# Shaping a minibinder for a peroxiredoxin

The target was thioredoxin-dependent peroxiredoxin.

Target sequence: MDTLEGEAAPEFTIKLEDGTVASSSSYIGKKNIVLYFYPKDDTPGCTREAEGFRDAHAEFARLDTIIVGVSGDGASSHANFRKKYQLPFELISDEDSSLSKLYGTWVEKHMFSKSYMGIERSTFLIDKHGKIRKIWRKVKVDGHVDAVLDAAKSLENETV

Starting binder: ESEMAKELRRLYREIMNLPKKLKIDDDAFVIVSILMREARKNGDEEALRILRKIRRMLRERAAQ

Folding the sequences together gives this model.
């Protein structure tokens, strides 16, 4: 069992397009949050994942659910990524890895006989009470957005 | 020629020899990005040139 499941989601901030900063706690009582962590902007799998969330964006909106992406890329890279693929949701620049560490998504990885620290593809469904209701770690992109959407629909069916 | 450039030529050959059906993980792009930062920091233009070739090859394989 994931130690974060059922717990209050660690607080984070979102820089909005108008330049203002919103705390994740400001959505309590108003919105669910899909917070997803991805390795790097404008790579094949990360692009397919972002396009999937984009294409389902209206369905999430009908469930009072916002989508927020997190990667270690800088703000300029995120702006280009959003423009290139017409992403209607915000991306957090986690350059110092502090948010990834809070969510346990900053892990040792191996590629080409090298070890490095990086973001493990993960998704957290945070309800209107600010509680983490479901966690996906080591995400495979195929089918993932639909699984998250199904989980968000299940929150809609609850009395509280 | 730098040690980094020698190692990157070996890496290029290794990627060339990977099975065609093997999917390229996005993490391959992460590690190339890390190495490019190192090469820029060292002013190693030859390593950067090789890294751009590696990145192009990875993108081509990912598009299959």
């Amino acid at each position: 069992m994931d130690t974060l499941e059922g717990e209050a989601a660690p607080e984070f901030t979102i820089k909005l397009e108008d330049g203002t900063v919103a705390s994740s706690s400001s959505y309590i009582g108003k919105k669910n949050i899909v917070l997803y962590f991805y390795p790097k902007d404008d790579t094949p799998g990360c692009t397919r994942e972002a396009e999937g969330f984009r294409d389902a964006h209206a369905e999430f909106a009908r469930l009072d659910t916002i989508i927020v992406g997190v990667s270690g890329d800088g703000a300029s890279s995120h702006a280009n990524f959003r423009k290139k693929y017409q992403l209607p949701f915000e991306l957090i620049s986690d350059e110092d890895s502090s948010l990834s560490k809070l969510y346990g998504t900053w892990v040792e990885k191996h590629m080409f006989s090298k070890s490095y620290m990086g973001i493990e593809r993960s998704t957290f469904l945070i309800d209107k009470h600010g509680k983490i209701r479901k966690i996906w770690r080591k995400v495979k992109v195929d089918g993932h957005v639909d699984a998250v959407l199904d989980a968000a629909k299940s929150l809609e069916n609850e009395t509280v | 020629e730098s040690e980094m450039a020698k190692e990157l030529r070996r890496l290029y050959r290794e990627i060339m020899n990977l099975p065609k059906k093997l999917k390229i993980d996005d993490d391959a792009f992460v590690i190339v990005s890390i190495l490019m930062r190192e090469a820029r920091k060292n002013g190693d233009e030859e390593a950067l040139r090789i890294l751009r070739k590696i990145r192009r090859m990875l993108r081509e394989r990912a598009a299959q």

All structures and changes in binding described here were computed, and none was checked by experiment.

## Helix 2 and its neighbors

The first trial was D25F/D27Y/V30F/L35N. The binder's D25 touched the target's M111, D27 formed a salt bridge with its K109, V30 lay against its P39, K40 and Y116, and L35 met its K114. Predicted binding was much weaker. The salt bridge disappeared, and F30 lost the target's P39 and Y116, perhaps being too bulky for that spot.

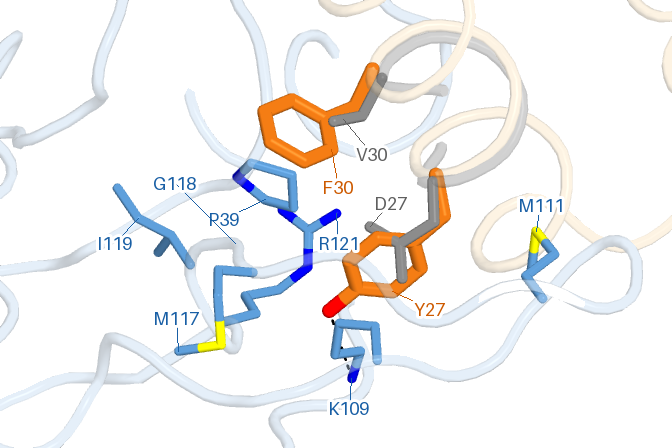
D27Y/V30F near the target's P39, K109 and M111, with old side chains gray, new ones orange and target residues blue. These views use one predicted model apiece and draw its polar contacts as dashes; the discussion ignores those that don't recur across predictions.

In M16Q/A28S/E60R, only A28 had a steady partner, the target's F112. The mutations were predicted to be tolerated. S28 kept that contact, probably because serine is also small, and the other two made none.

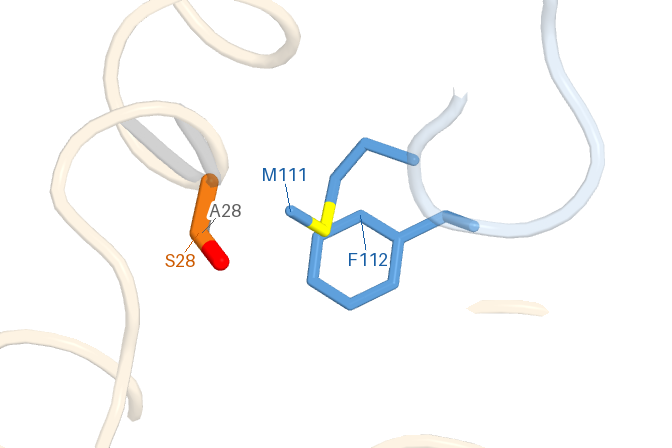
A28S beside the target's M111 and F112.

V30L/L35V/L58A revisited the binder's V30 and L35 and shortened L58, which grazed the target's F112. This design was expected to be a weaker binder. L30 reached the target's K109 but left P39 and Y116, while V35 traded K114 for Y116. Valine's compact shape may suit position 30 better.

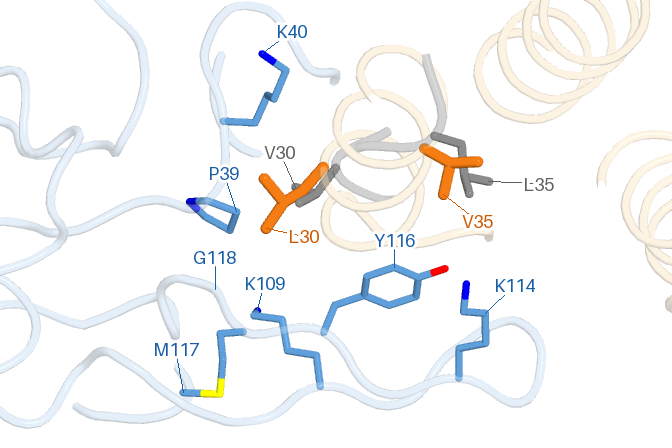
V30L/L35V near the target's P39, K40, K114 and Y116.

I15G/D26S/A28E altered two contacts with the target's F112, along with D26, which formed a salt bridge with the target's R121 and hydrogen bonds to T43 and the backbone of G45 and C46. The set was predicted to diminish binding sharply. The binder shifted, G15 and S26 lost their partners, and E28 moved to the target's M111. Serine probably could not replace a carboxylate held by both backbone amides and an arginine.

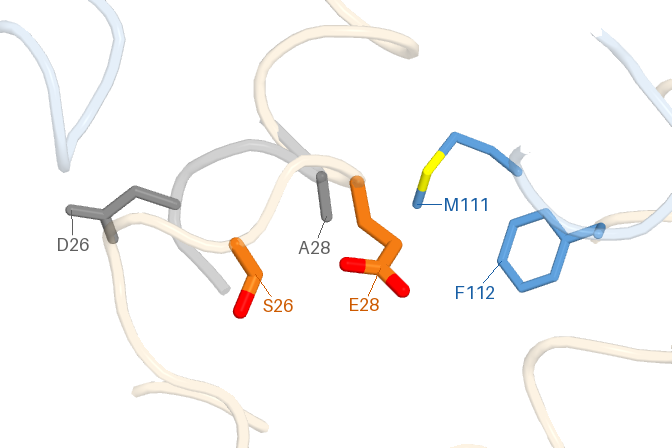
D26S/A28E with the target's M111 and F112, the old binder overlaid on the new pose.

Next came D27N/A28I/F29Y/S33I, at residues touching the target's K109, F112, T43/P44 and K40, respectively. The variant was predicted to bind far more weakly. N27 hydrogen-bonded to the target's K109 and Y116 but lacked the charge for a salt bridge, and I28 met M111 instead of F112. Either change may have mattered, while Y29 and I33 kept their partners.

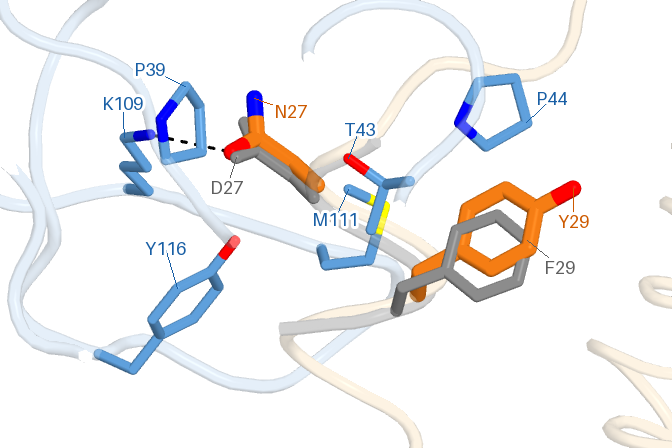
D27N/F29Y near the target's T43, P44, K109 and Y116.

L11Y/D25E/D27S/L35M replaced residues contacting the target's F112, M111, K109 and K114, in that order. It was predicted to be severely damaging. No reliable bound arrangement emerged, so contacts could not explain the loss.

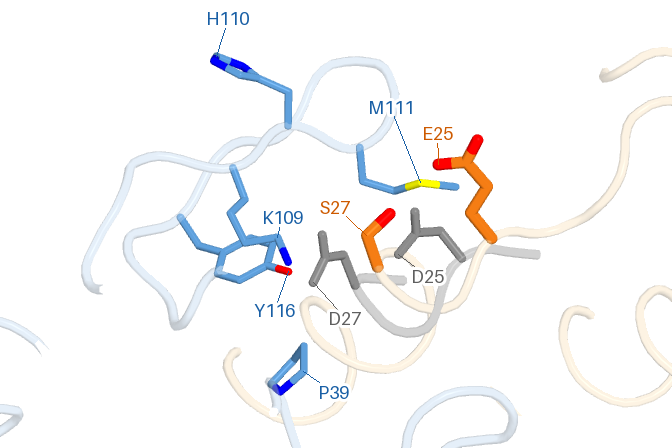
D27S/D25E near the target's K109, M111 and Y116.

D27F/A28V/L35E changed the residues facing the target's K109, F112 and K114. Predicted binding was essentially unchanged. F27 spread across the target's K109, M111, Y116 and G118, and V28 stayed on F112. E35 formed a salt bridge with the target's K114 and a hydrogen bond to Y116. These gains may have offset the lost salt bridge at position 27.

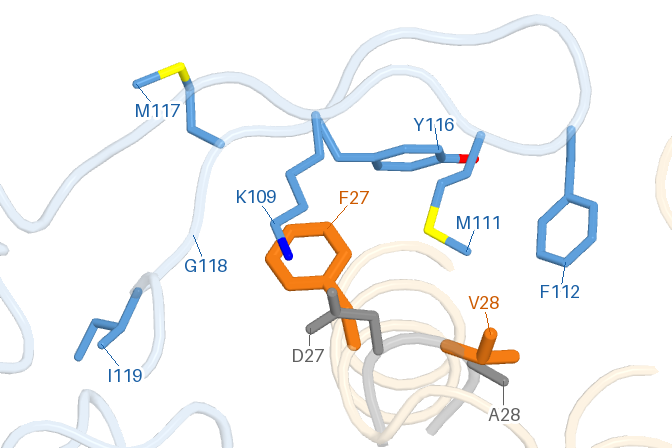
D27F/A28V near the target's K109, M111, F112 and Y116.

## Around the target's F112 and Y116

L11A/A28L/I34E altered two residues on the target's F112 and one on its Y116. The result was expected to be a much weaker binder. L28 touched the target's M111 as well as F112, but A11 and E34 made no steady contact. Removing greasy surface from both aromatic rings was a likely cost.

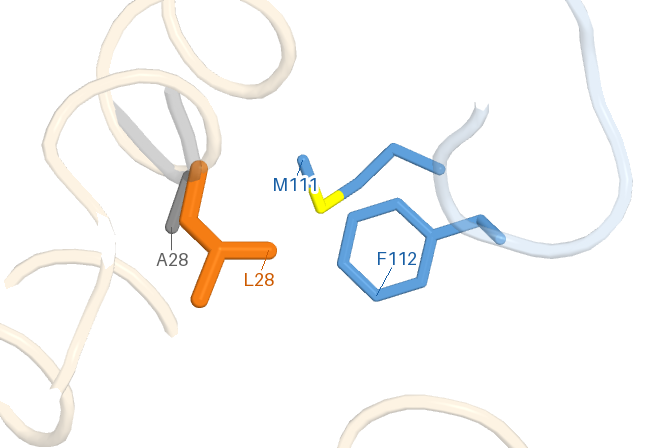
A28L beside the target's M111 and F112.

In D25S/I31L/S33A, D25 had touched the target's M111, I31 its M111, F112, K114 and Y116, and S33 its K40. The trio was predicted to boost binding and became the parent. L31 and A33 kept the same partners, while S25 only brushed the target's M111. The contacts did not explain the gain, although leucine and alanine generally favor helices more than the residues they replaced.

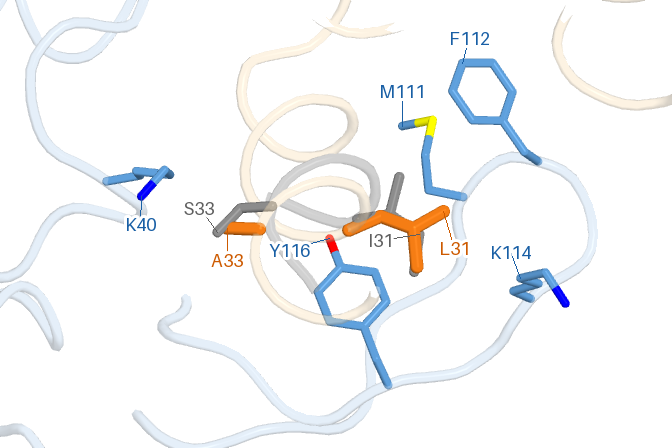
I31L/S33A near the target's K40, M111, F112, K114 and Y116.

E14M/L22Y/L35Y/L51A changed four residues with no steady target contact in this parent. The design was predicted to bind more tightly, and all four mutations were carried forward. M14 settled against the target's F112, as did the binder's unchanged L18. Y22 and Y35 made only glancing contacts, and A51 none. A fuller hydrophobic cradle for the ring was a plausible reason, though no mutation was tested alone.

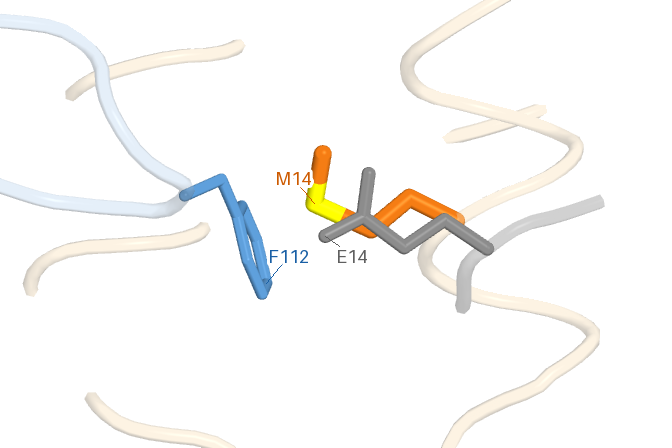
E14M beside the target's F112.

## The start of helix 2 and its surroundings

D26T/D27H/F29V/I34R replaced the aspartates paired with the target's R121 and K109, plus F29 on its T43 and P44 and I34 on its Y116. Predicted binding was far weaker, and the complex could not be modelled with confidence. Removing two acids and adding arginine may have been a poor match for this positively charged surface.

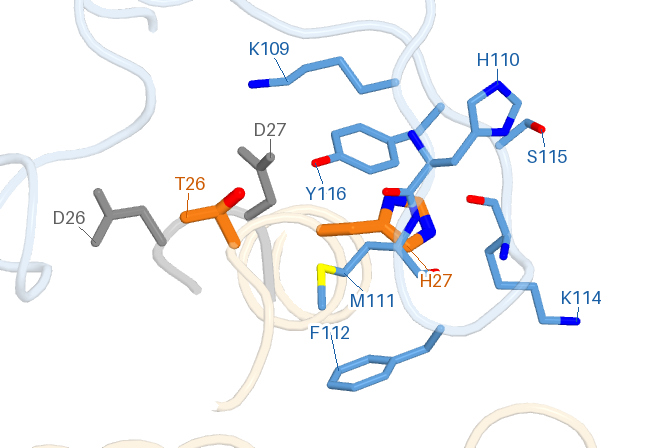
D27H/D26T near the target's K109, M111 and Y116, the variant overlaid on the parent's pose.

L18V/F29Y/A62F involved L18 on the target's F112, F29 on its T43 and P44, and A62 at the edge of P44. It was predicted to diminish binding. All three kept their partners, but the binder's A28 lost the target's M111 and F112, and D27 lost its hydrogen bond to the target's Y116. The fit nearby may have loosened.

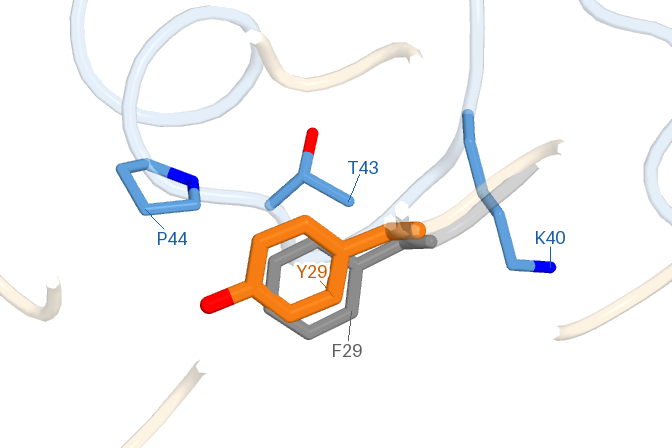
F29Y beside the target's T43 and P44.

I15V/F29W/V30P/L31F changed I15 on the target's F112 and three consecutive residues spanning its loop around P39 to P44 and the region from M111 to Y116. The set was predicted to be highly damaging. P30 retained only the target's K40, and the binder's D26 and L18 lost T43 and F112, respectively. Proline or the larger rings may have disturbed how the helix sat.

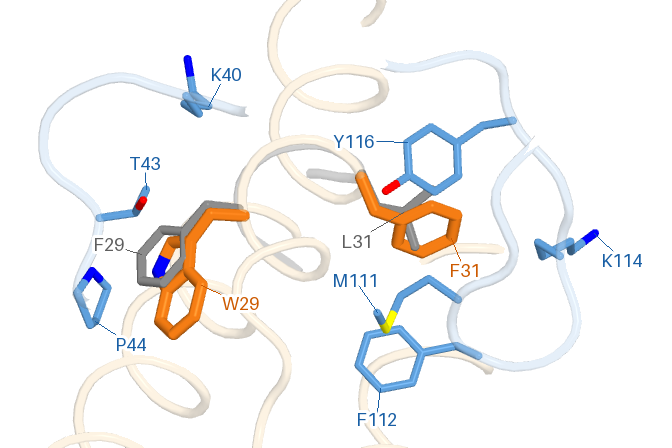
L31F/F29W near the target's T43, P44, M111 and F112.

In E7K/I15Q/D27N/V30T, E7 had skimmed the target's K114, I15 lay on its F112, D27 paired with its K109, and V30 met its P39, K40 and Y116. This was expected to be a far weaker binder, and its placement was uncertain. Making two hydrophobic contacts polar while adding net positive charge could have been responsible.

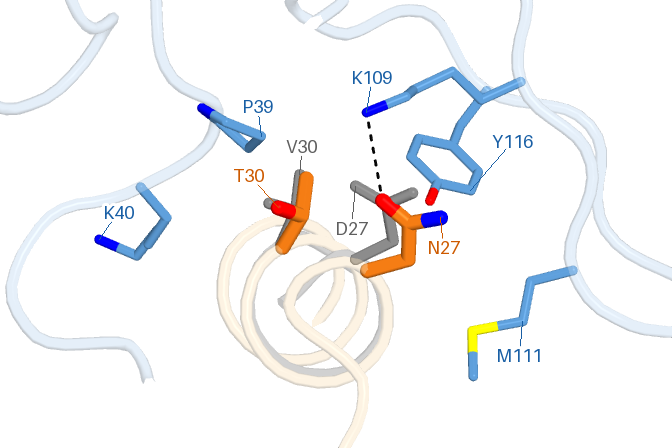
D27N/V30T near the target's P39, K40, K109 and Y116.

I24L/D27F/Y35L combined a loop residue lacking steady contacts, the salt-bridge partner of the target's K109, and a light contact with its K114. Predicted binding was markedly weaker. L24 reached the target's F112 while the binder's A28 lost it. F27 made the same contacts as in the tolerated D27F/A28V/L35E, but here no E35 supplied a replacement salt bridge, which may explain the difference, although the parents also differed.

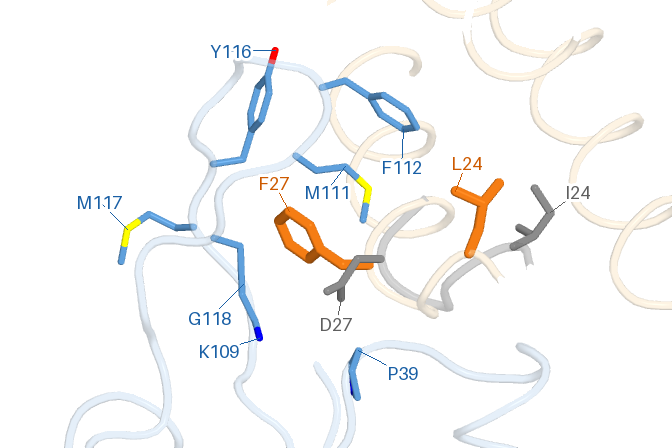
D27F/I24L near the target's K109, M111, F112 and Y116.

D27F/A33Q/I34M removed the same aspartate and changed the residues against the target's K40 and Y116. It was predicted to bind much more weakly. With no dependable model of the complex, the cause remained unclear.

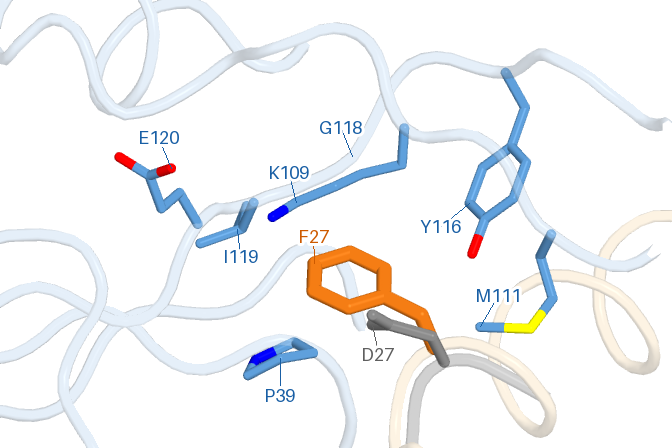
D27F near the target's K109, M111 and Y116.

Y22H/D26W/F29N replaced Y22 at the fringe of the target's M111 and F112, D26 in its polar site by R121, and F29 on its T43 and P44. The combination was predicted to diminish binding greatly, and the binder found no convincing position. Tryptophan, like serine and threonine, presumably could not reproduce the aspartate's charged network.

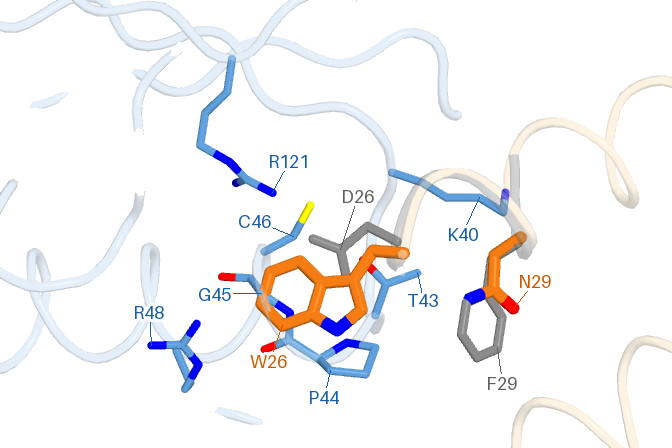
D26W/F29N near the target's T43, P44, G45, C46 and R121, the variant overlaid on the parent's pose.

## What the target wants

The best design combined D25S/I31L/S33A with E14M/L22Y/L35Y/L51A. It had a confidently modelled interface and was predicted to bind far more tightly than the start.

Final binder: ESEMAKELRRLYRMIMNLPKKYKISDDAFVLVAIYMREARKNGDEEALRIARKIRRMLRERAAQ

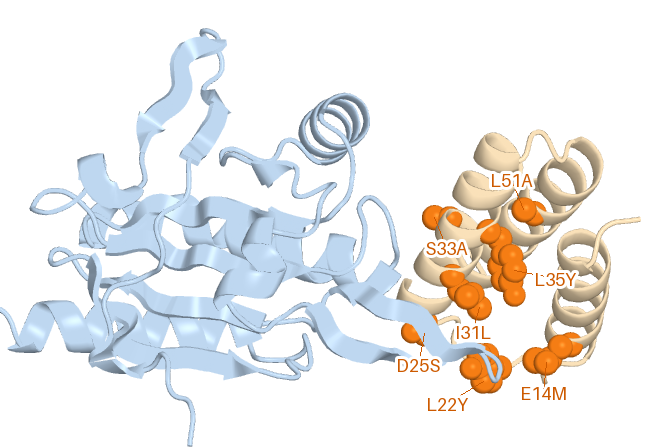
The final complex, with the target pale blue, the binder pale orange and mutated side chains as orange spheres.

Mutations always came in groups, so preferences at single positions are inferences. The predictions favor aspartate at binder position 26, facing the target's R121, T43 and the backbone of G45 and C46. They also favor D27 opposite the target's K109. Its only tolerated replacement, phenylalanine, came alongside a new salt bridge elsewhere.

The target's F112 appears to want hydrophobic cover from the binder's L11, M14, I15, L18 and L31, with a small residue at 28: alanine, or possibly serine or valine. Along helix 2, the predictions favor F29 on the target's T43 and P44, compact V30 against its P39, K40 and Y116, small A33 by its K40, and I34 on its Y116.

The changes to avoid, according to the predictions, are removing D26, shrinking the hydrophobic contacts or making them polar, enlarging positions 28 to 30 much, and putting proline inside helix 2.